The target was a bacterial DNA-binding transcriptional regulator of the PadR family. Its binding site was a largely helical, hydrophobic surface that also carried several histidines and basic residues.

Target sequence: MRINEFFSSFIKIHILHHCEKEEIYGVWMMEELKEHGYKISPGSLYPMLKNLEEKGLIRSRVEQIGKVKRKFYRITSKGKKELFAAKAKLKELIGEILSK

Starting minibinder, 67 residues: SMEEARRRTRKFLDPIFWAEFYAALKEDGITSKKEIARLEKEHKQLQILLHWFIDVVLEEMAEEANQ

In silico complex, binder last:
């Protein structure tokens, strides 16, 4: 449905922004979004991460942390280009808004 | 000032952000008052993320201008 894609697309850009700054994992991302006022469930977040990886925008690895295996995500070159394009469009729009 | 830039940017973008939401509801044929209210609540949460991202971009633009 179009409304679900709208929500997904916006959250996906947020995920890419954080993946550019550092490697992230699912629980960390849920806490980060919650800190910014958006409560996302594991059932919503993990399919988004899977989709981003399938598109080649992020890549994952598994690491043993104590007794737990944890999946870490990092941005790819393709993901950086996608994020840059999204930010560039917003910067252009803001420049027009502020130029009056 | 950074505060003025935030205010002007939000004033311009907030109506568009909500207009896109209601256009999407119409396109998907969503008419239940209960479902619309649920989706509006989620969209308000997304608006907070939008404001945060605007701040990220404004800070990047300010840094670029100072170089």

The binder's first helix ran from target L98 and I97, past F6 and F7, to the target's N-terminus. Its second helix crossed target F7, Y38, F10 and the histidines before reaching K87, L90, K91 and I94. All structures and outcomes described here were computed predictions, with no experimental check. Each mutant was made from the best design so far and compared with it.

## Mutant 1: D28L and E42W

Binder D28, in the first helix, touched target M1, R2 and I3 and hydrogen-bonded to the I3 backbone. Binder E42, in the second, touched target F7 and hydrogen-bonded to Y38. With both replaced, the mutant was far inferior by the score and was dropped. It could not be placed reliably on the target, so no new contacts could explain the result.

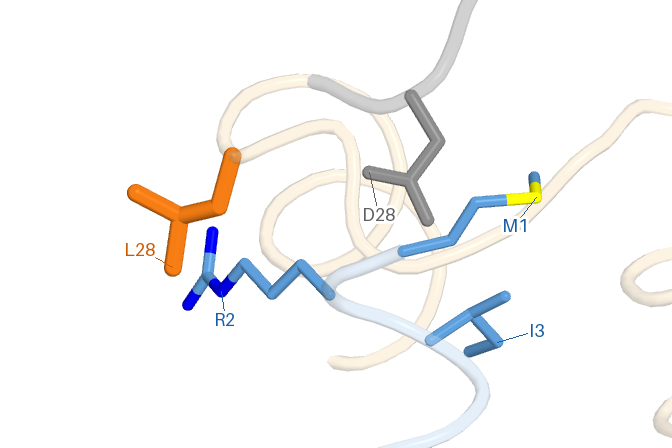
D28L, overlaid on the earlier design's pose, with the old side chain in gray, the new one in orange and target M1, R2 and I3 in blue. These views use one predicted model apiece and draw its polar contacts as dashes; a bond that most other predictions lack is treated as absent in the text.

## Mutant 2: E42K

This replacement reversed the charge of binder E42, beside target F7 and Y38. Predicted binding was about the same, and the starting design was retained. The lysine still met F7 but lost Y38, suggesting that the hydrogen bond to Y38 was dispensable in this design.

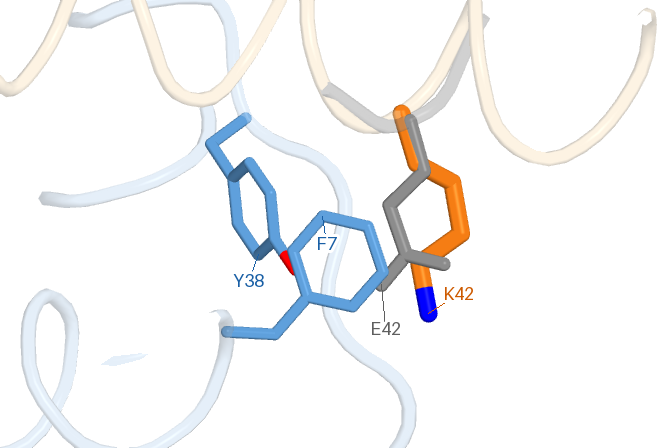
E42K beside target F7 and Y38.

## Mutant 3: D28F and L50F

Phenylalanine replaced both binder D28, at the target's N-terminus, and L50, which rested against target F10 from the second helix. The score hardly distinguished this mutant from the start, and neither replacement was kept. Binder F28 touched only target I3, without the backbone hydrogen bond, while F50 stayed on F10. Added nonpolar contacts along the second helix may have offset the losses.

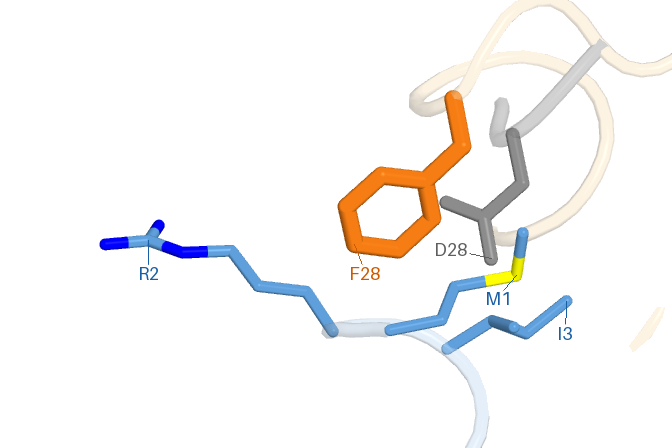
D28F with target M1, R2 and I3.

## Mutant 4: D28L

Here leucine alone replaced binder D28, the hydrogen-bond partner of the target I3 backbone. The mutant was expected to be a much weaker binder and was discarded. Its placement was again uncertain, and D28L was thus sufficient for a loss like that of mutant 1. Aspartate may suit the exposed backbone there, but the tolerated F28 mutant also lacked that bond, so the penalty for leucine remained unexplained.

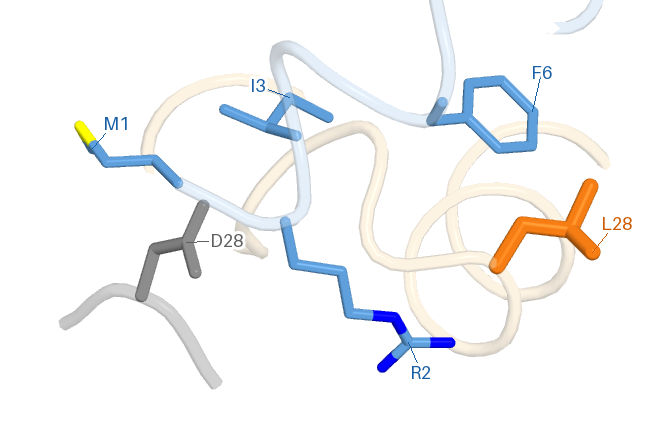
D28L overlaid on the earlier design's pose, near target M1, R2, I3 and F6.

## Mutant 5: F53W

Binder F53, in the second helix, lay against target I13, K87 and L90. Enlarging it to tryptophan left expected binding essentially unchanged, so phenylalanine stayed. The new ring reached target F10 and H17 and hydrogen-bonded to H14, but it left L90, and binder V56 lost H17. The gains and losses probably cancelled.

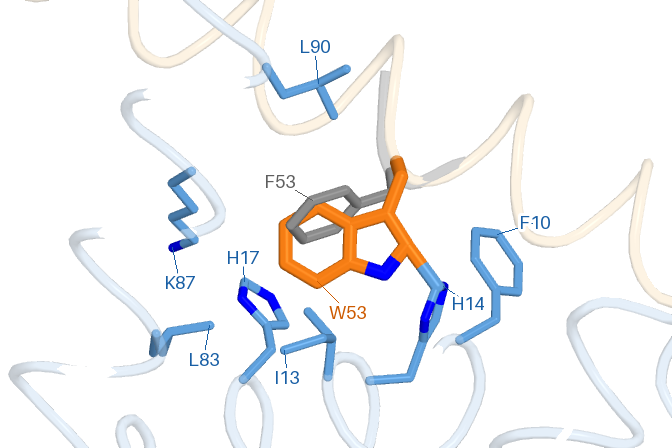
F53W among target F10, I13, H14, H17, K87 and L90.

## Mutant 6: E27Y

Tyrosine replaced binder E27, which formed a salt bridge from the first helix to target R2. The mutant was about level by the score and was not adopted. The tyrosine lay against R2 and hydrogen-bonded to it, plausibly compensating for the lost charge pair.

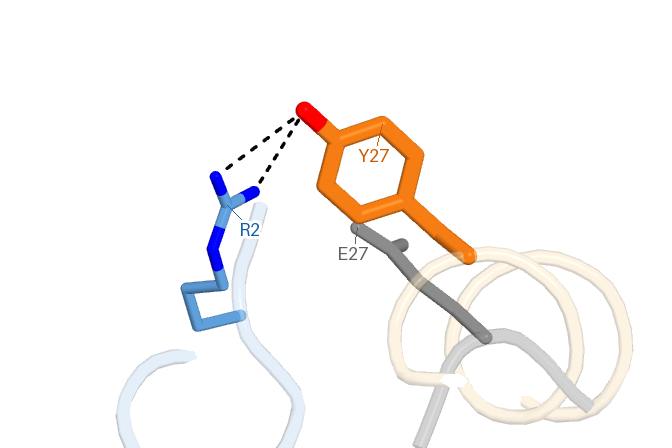
E27Y next to target R2.

## Mutant 7: A5Q and R8Q

Early in the first helix, binder A5 and R8 both touched target L98, and R8 hydrogen-bonded to the I97 backbone. Glutamine at both positions made no appreciable difference to predicted binding, and the pair was not kept. Both glutamines still met L98, so the lost backbone bond appeared to matter little.

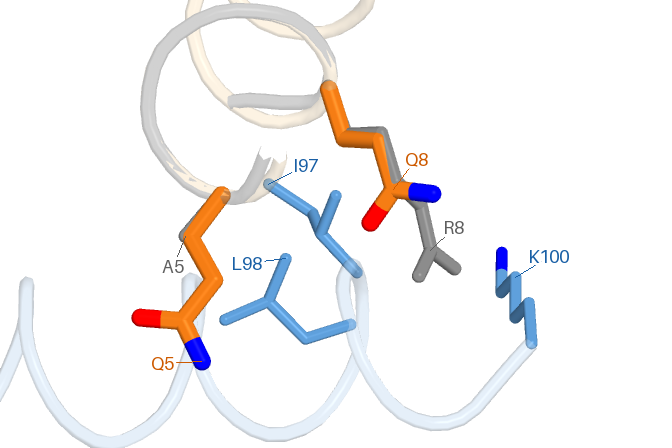
A5Q and R8Q with target I97, L98 and K100.

## Mutant 8: L13F

Binder L13, in the first helix, contacted target L93 and I97. With phenylalanine there, the design was neither superior nor inferior by the score, and leucine remained. The ring additionally reached target L90 and I94, but broader coverage of this hydrophobic patch apparently brought no net benefit.

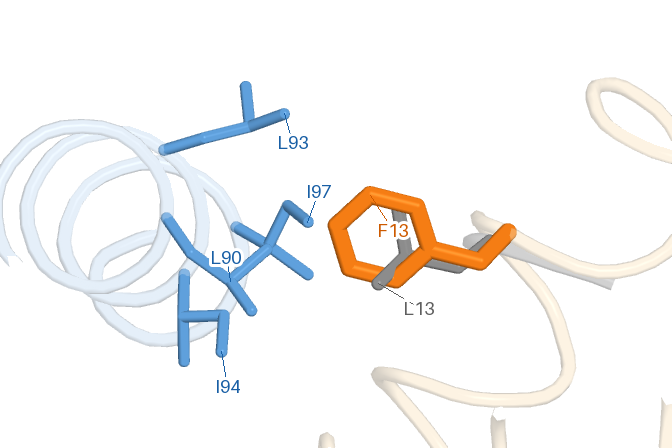
L13F against target L90, L93, I94 and I97.

## Mutant 9: L39R

Arginine replaced binder L39, a second-helix residue that only grazed target F7. The mutant was expected to bind about as well as the start, which remained the best design so far. The arginine made no persistent target contact, consistent with a peripheral position.

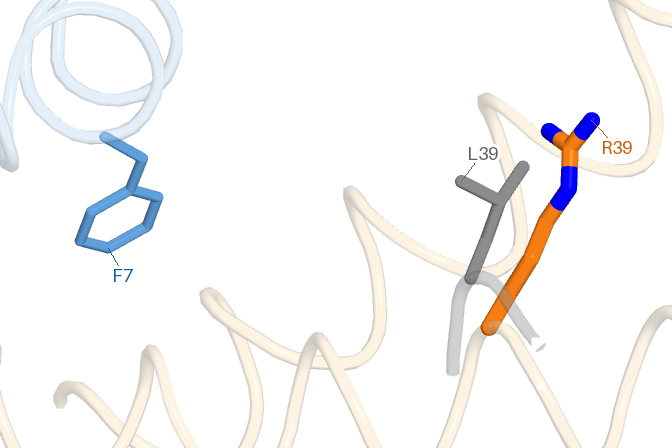
L39R near target F7.

## Mutant 10: F12A and L46A

Two binder residues were shortened to alanine: F12, which touched target I97 from the first helix, and L46, which met F7, F10 and Y38 from the second. The mutant was superior by the score, and both replacements were carried forward. Binder A12 still touched I97, whereas A46 only brushed Y38. Nearby, binder I48 gained target H36 and G37, and L49 exchanged H36 for I11. Reduced bulk may have let the helices settle differently, although neither replacement was tested alone.

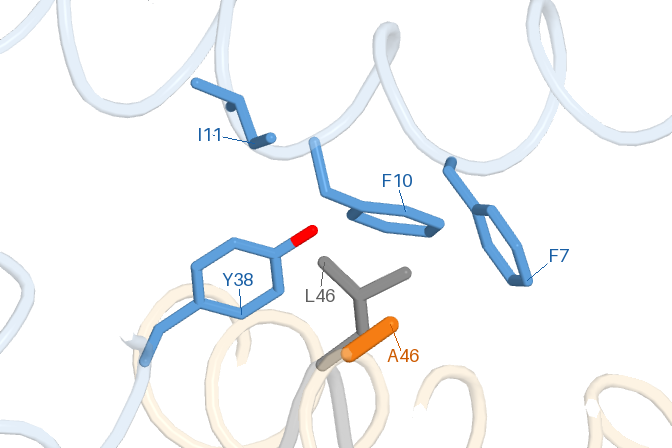
L46A with target F7, F10, I11 and Y38.

## Mutant 11: F21M and V57Q

Binder F21, in the first helix, contacted target I3 and F7, while V57, in the second, sat among K87, L90, K91 and I94. Replacing them gave a much weaker predicted binder, which was set aside. Binder M21 lost I3, Q57 lost I94, and the salt bridge from E27 to target R2 disappeared. A polar amide probably suited the hydrophobic patch poorly, but losing the aromatic ring could also have been responsible.

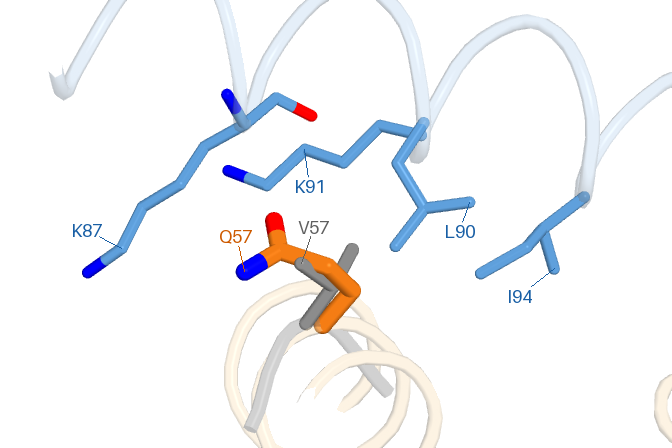
V57Q among target K87, L90, K91 and I94.

## Mutant 12: I48N

Asparagine replaced binder I48, which faced target H36 and the loop residue G37 from the second helix. This mutant was expected to be a stronger binder and became the best design so far. Binder N48 hydrogen-bonded to the G37 backbone, and Q45 gained a bond to the backbone of target K39. A small polar side chain probably matched this exposed loop better than a branched hydrophobic one.

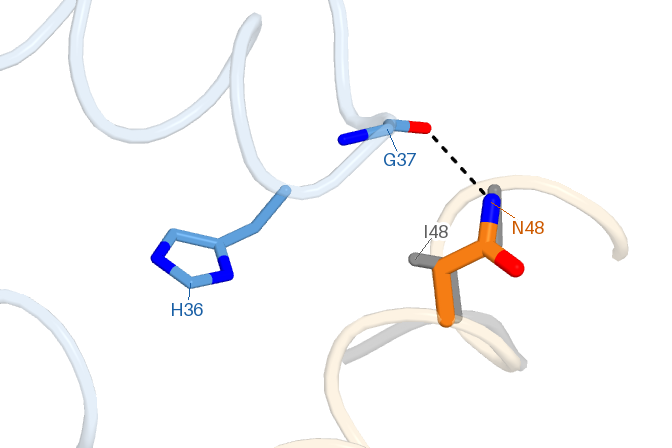
I48N beside target H36 and G37.

## Mutant 13: R8F and V57L

Binder R8 touched target L98 and now hydrogen-bonded to the K100 backbone, while V57 contacted K87, L90, K91 and I94. The double replacement proved inferior by the score and was not retained. Binder F8 kept L98 but lost the hydrogen bond, and L57 had the same partners as valine. Since losing a backbone bond had been tolerated with R8Q, crowding by leucine or a poorly buried phenylalanine seemed plausible, though the contacts did not settle the cause.

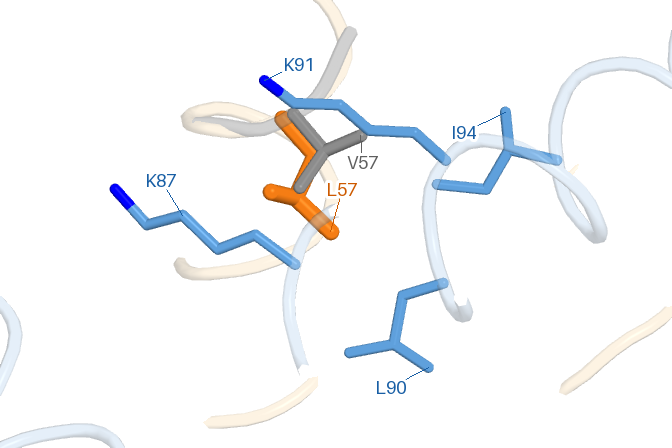
V57L with target K87, L90, K91 and I94.

## Mutant 14: F17I and H43A

Smaller residues replaced two binder rings: F17, which met target F6 and F10 from the first helix, and H43, which met F6 and F7 from the second. Stronger binding was predicted, and both replacements were kept. Binder I17 preserved both contacts, A43 made only marginal contact with F7, and F21 gained F6. Together, the replacements may have made room for the target's phenylalanines.

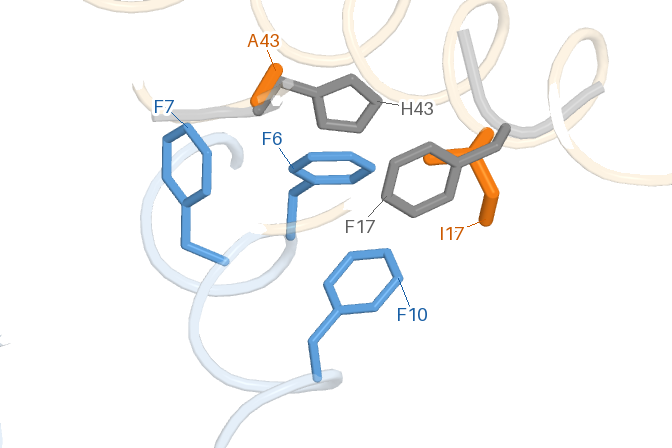
F17I and H43A around target F6, F7 and F10.

## Mutant 15: E42M and A46F

In the best design so far, binder E42 touched target F7 and hydrogen-bonded to Y38, and A46 rested against F7 and F10. By the score, the mutant was far inferior, so it was dropped. Binder M42 lost Y38, while F46 reached target F6, F7, F10, I11 and Y38. Binder N48 also lost its bond to target G37, suggesting that the large ring displaced the helix from the loop. The earlier tolerance of E42K also pointed to A46F, without isolating it.

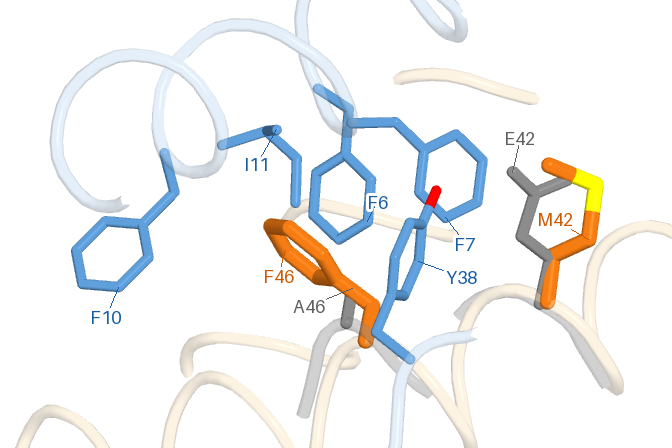
A46F and E42M with target F6, F7, F10, I11 and Y38.

## Mutant 16: I17E and L25K

Charged residues replaced binder I17, which touched target F6 and F10, and L25, which touched I3 from further along the first helix. The result was expected to be a far weaker binder and was rejected. Neither new side chain held a stable target contact, and binder F21 lost F6 and F7. The cost of burying charge against a nonpolar surface was a likely cause, at either position or both.

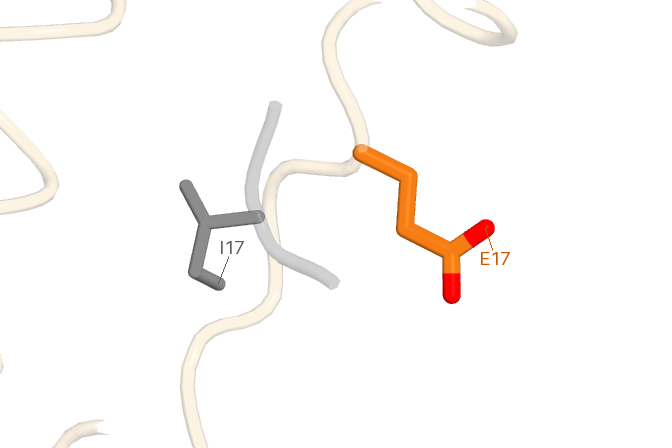
I17E, with the earlier binder overlaid on the new pose and no target residue close enough to be drawn.

## The overall best design

Mutant 14 was the best overall, carrying F12A, F17I, H43A, L46A and I48N. It was far superior to the start by the score, and its interface was predicted with confidence.

Final sequence: SMEEARRRTRKALDPIIWAEFYAALKEDGITSKKEIARLEKEAKQAQNLLHWFIDVVLEEMAEEANQ

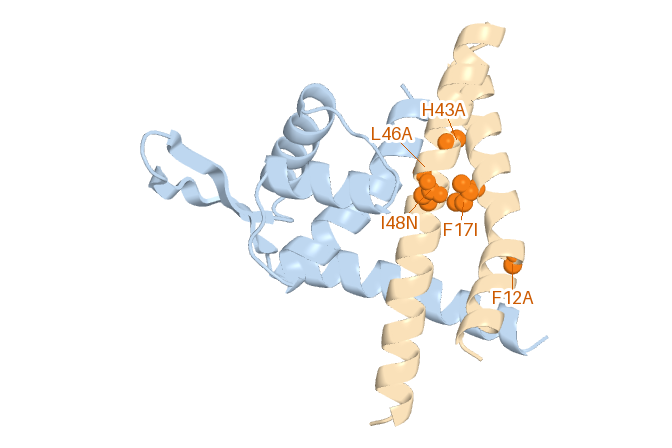
The final complex, with the target in pale blue, the binder in pale orange and the side chains that differ from the start as orange spheres.

## What the predictions favored

The predictions favored a hydrophobic binder face that left room for target F6, F7 and F10. Binder I17, F21, L25, L49 and L50 covered these rings and neighboring I3, with alanines at 43 and 46. Further along, aromatic binder W52 and F53 met the target's histidines and L90, respectively, while nonpolar V57, L58 and M61 covered target I94. Alanine sufficed at binder position 12, against target I97.

Polar residues served the edges. Asparagine was favored at binder position 48, beside the target's loop backbone. Binder D28 bonded to the target's N-terminal backbone, and E27, E60 and E64 paired with target R2, K87 and K91, although tyrosine was tolerated at 27.

In the binder, the predictions disfavored leucine at 28 and, as paired replacements, charges at 17 and 25, methionine at 21 with glutamine at 57, phenylalanine at 8 with leucine at 57, and methionine at 42 with phenylalanine at 46. Larger aromatic residues at 13 and 53 brought no advantage. Predicted binding improved with smaller side chains against the hydrophobic surface and a hydrogen-bonding partner for the exposed loop.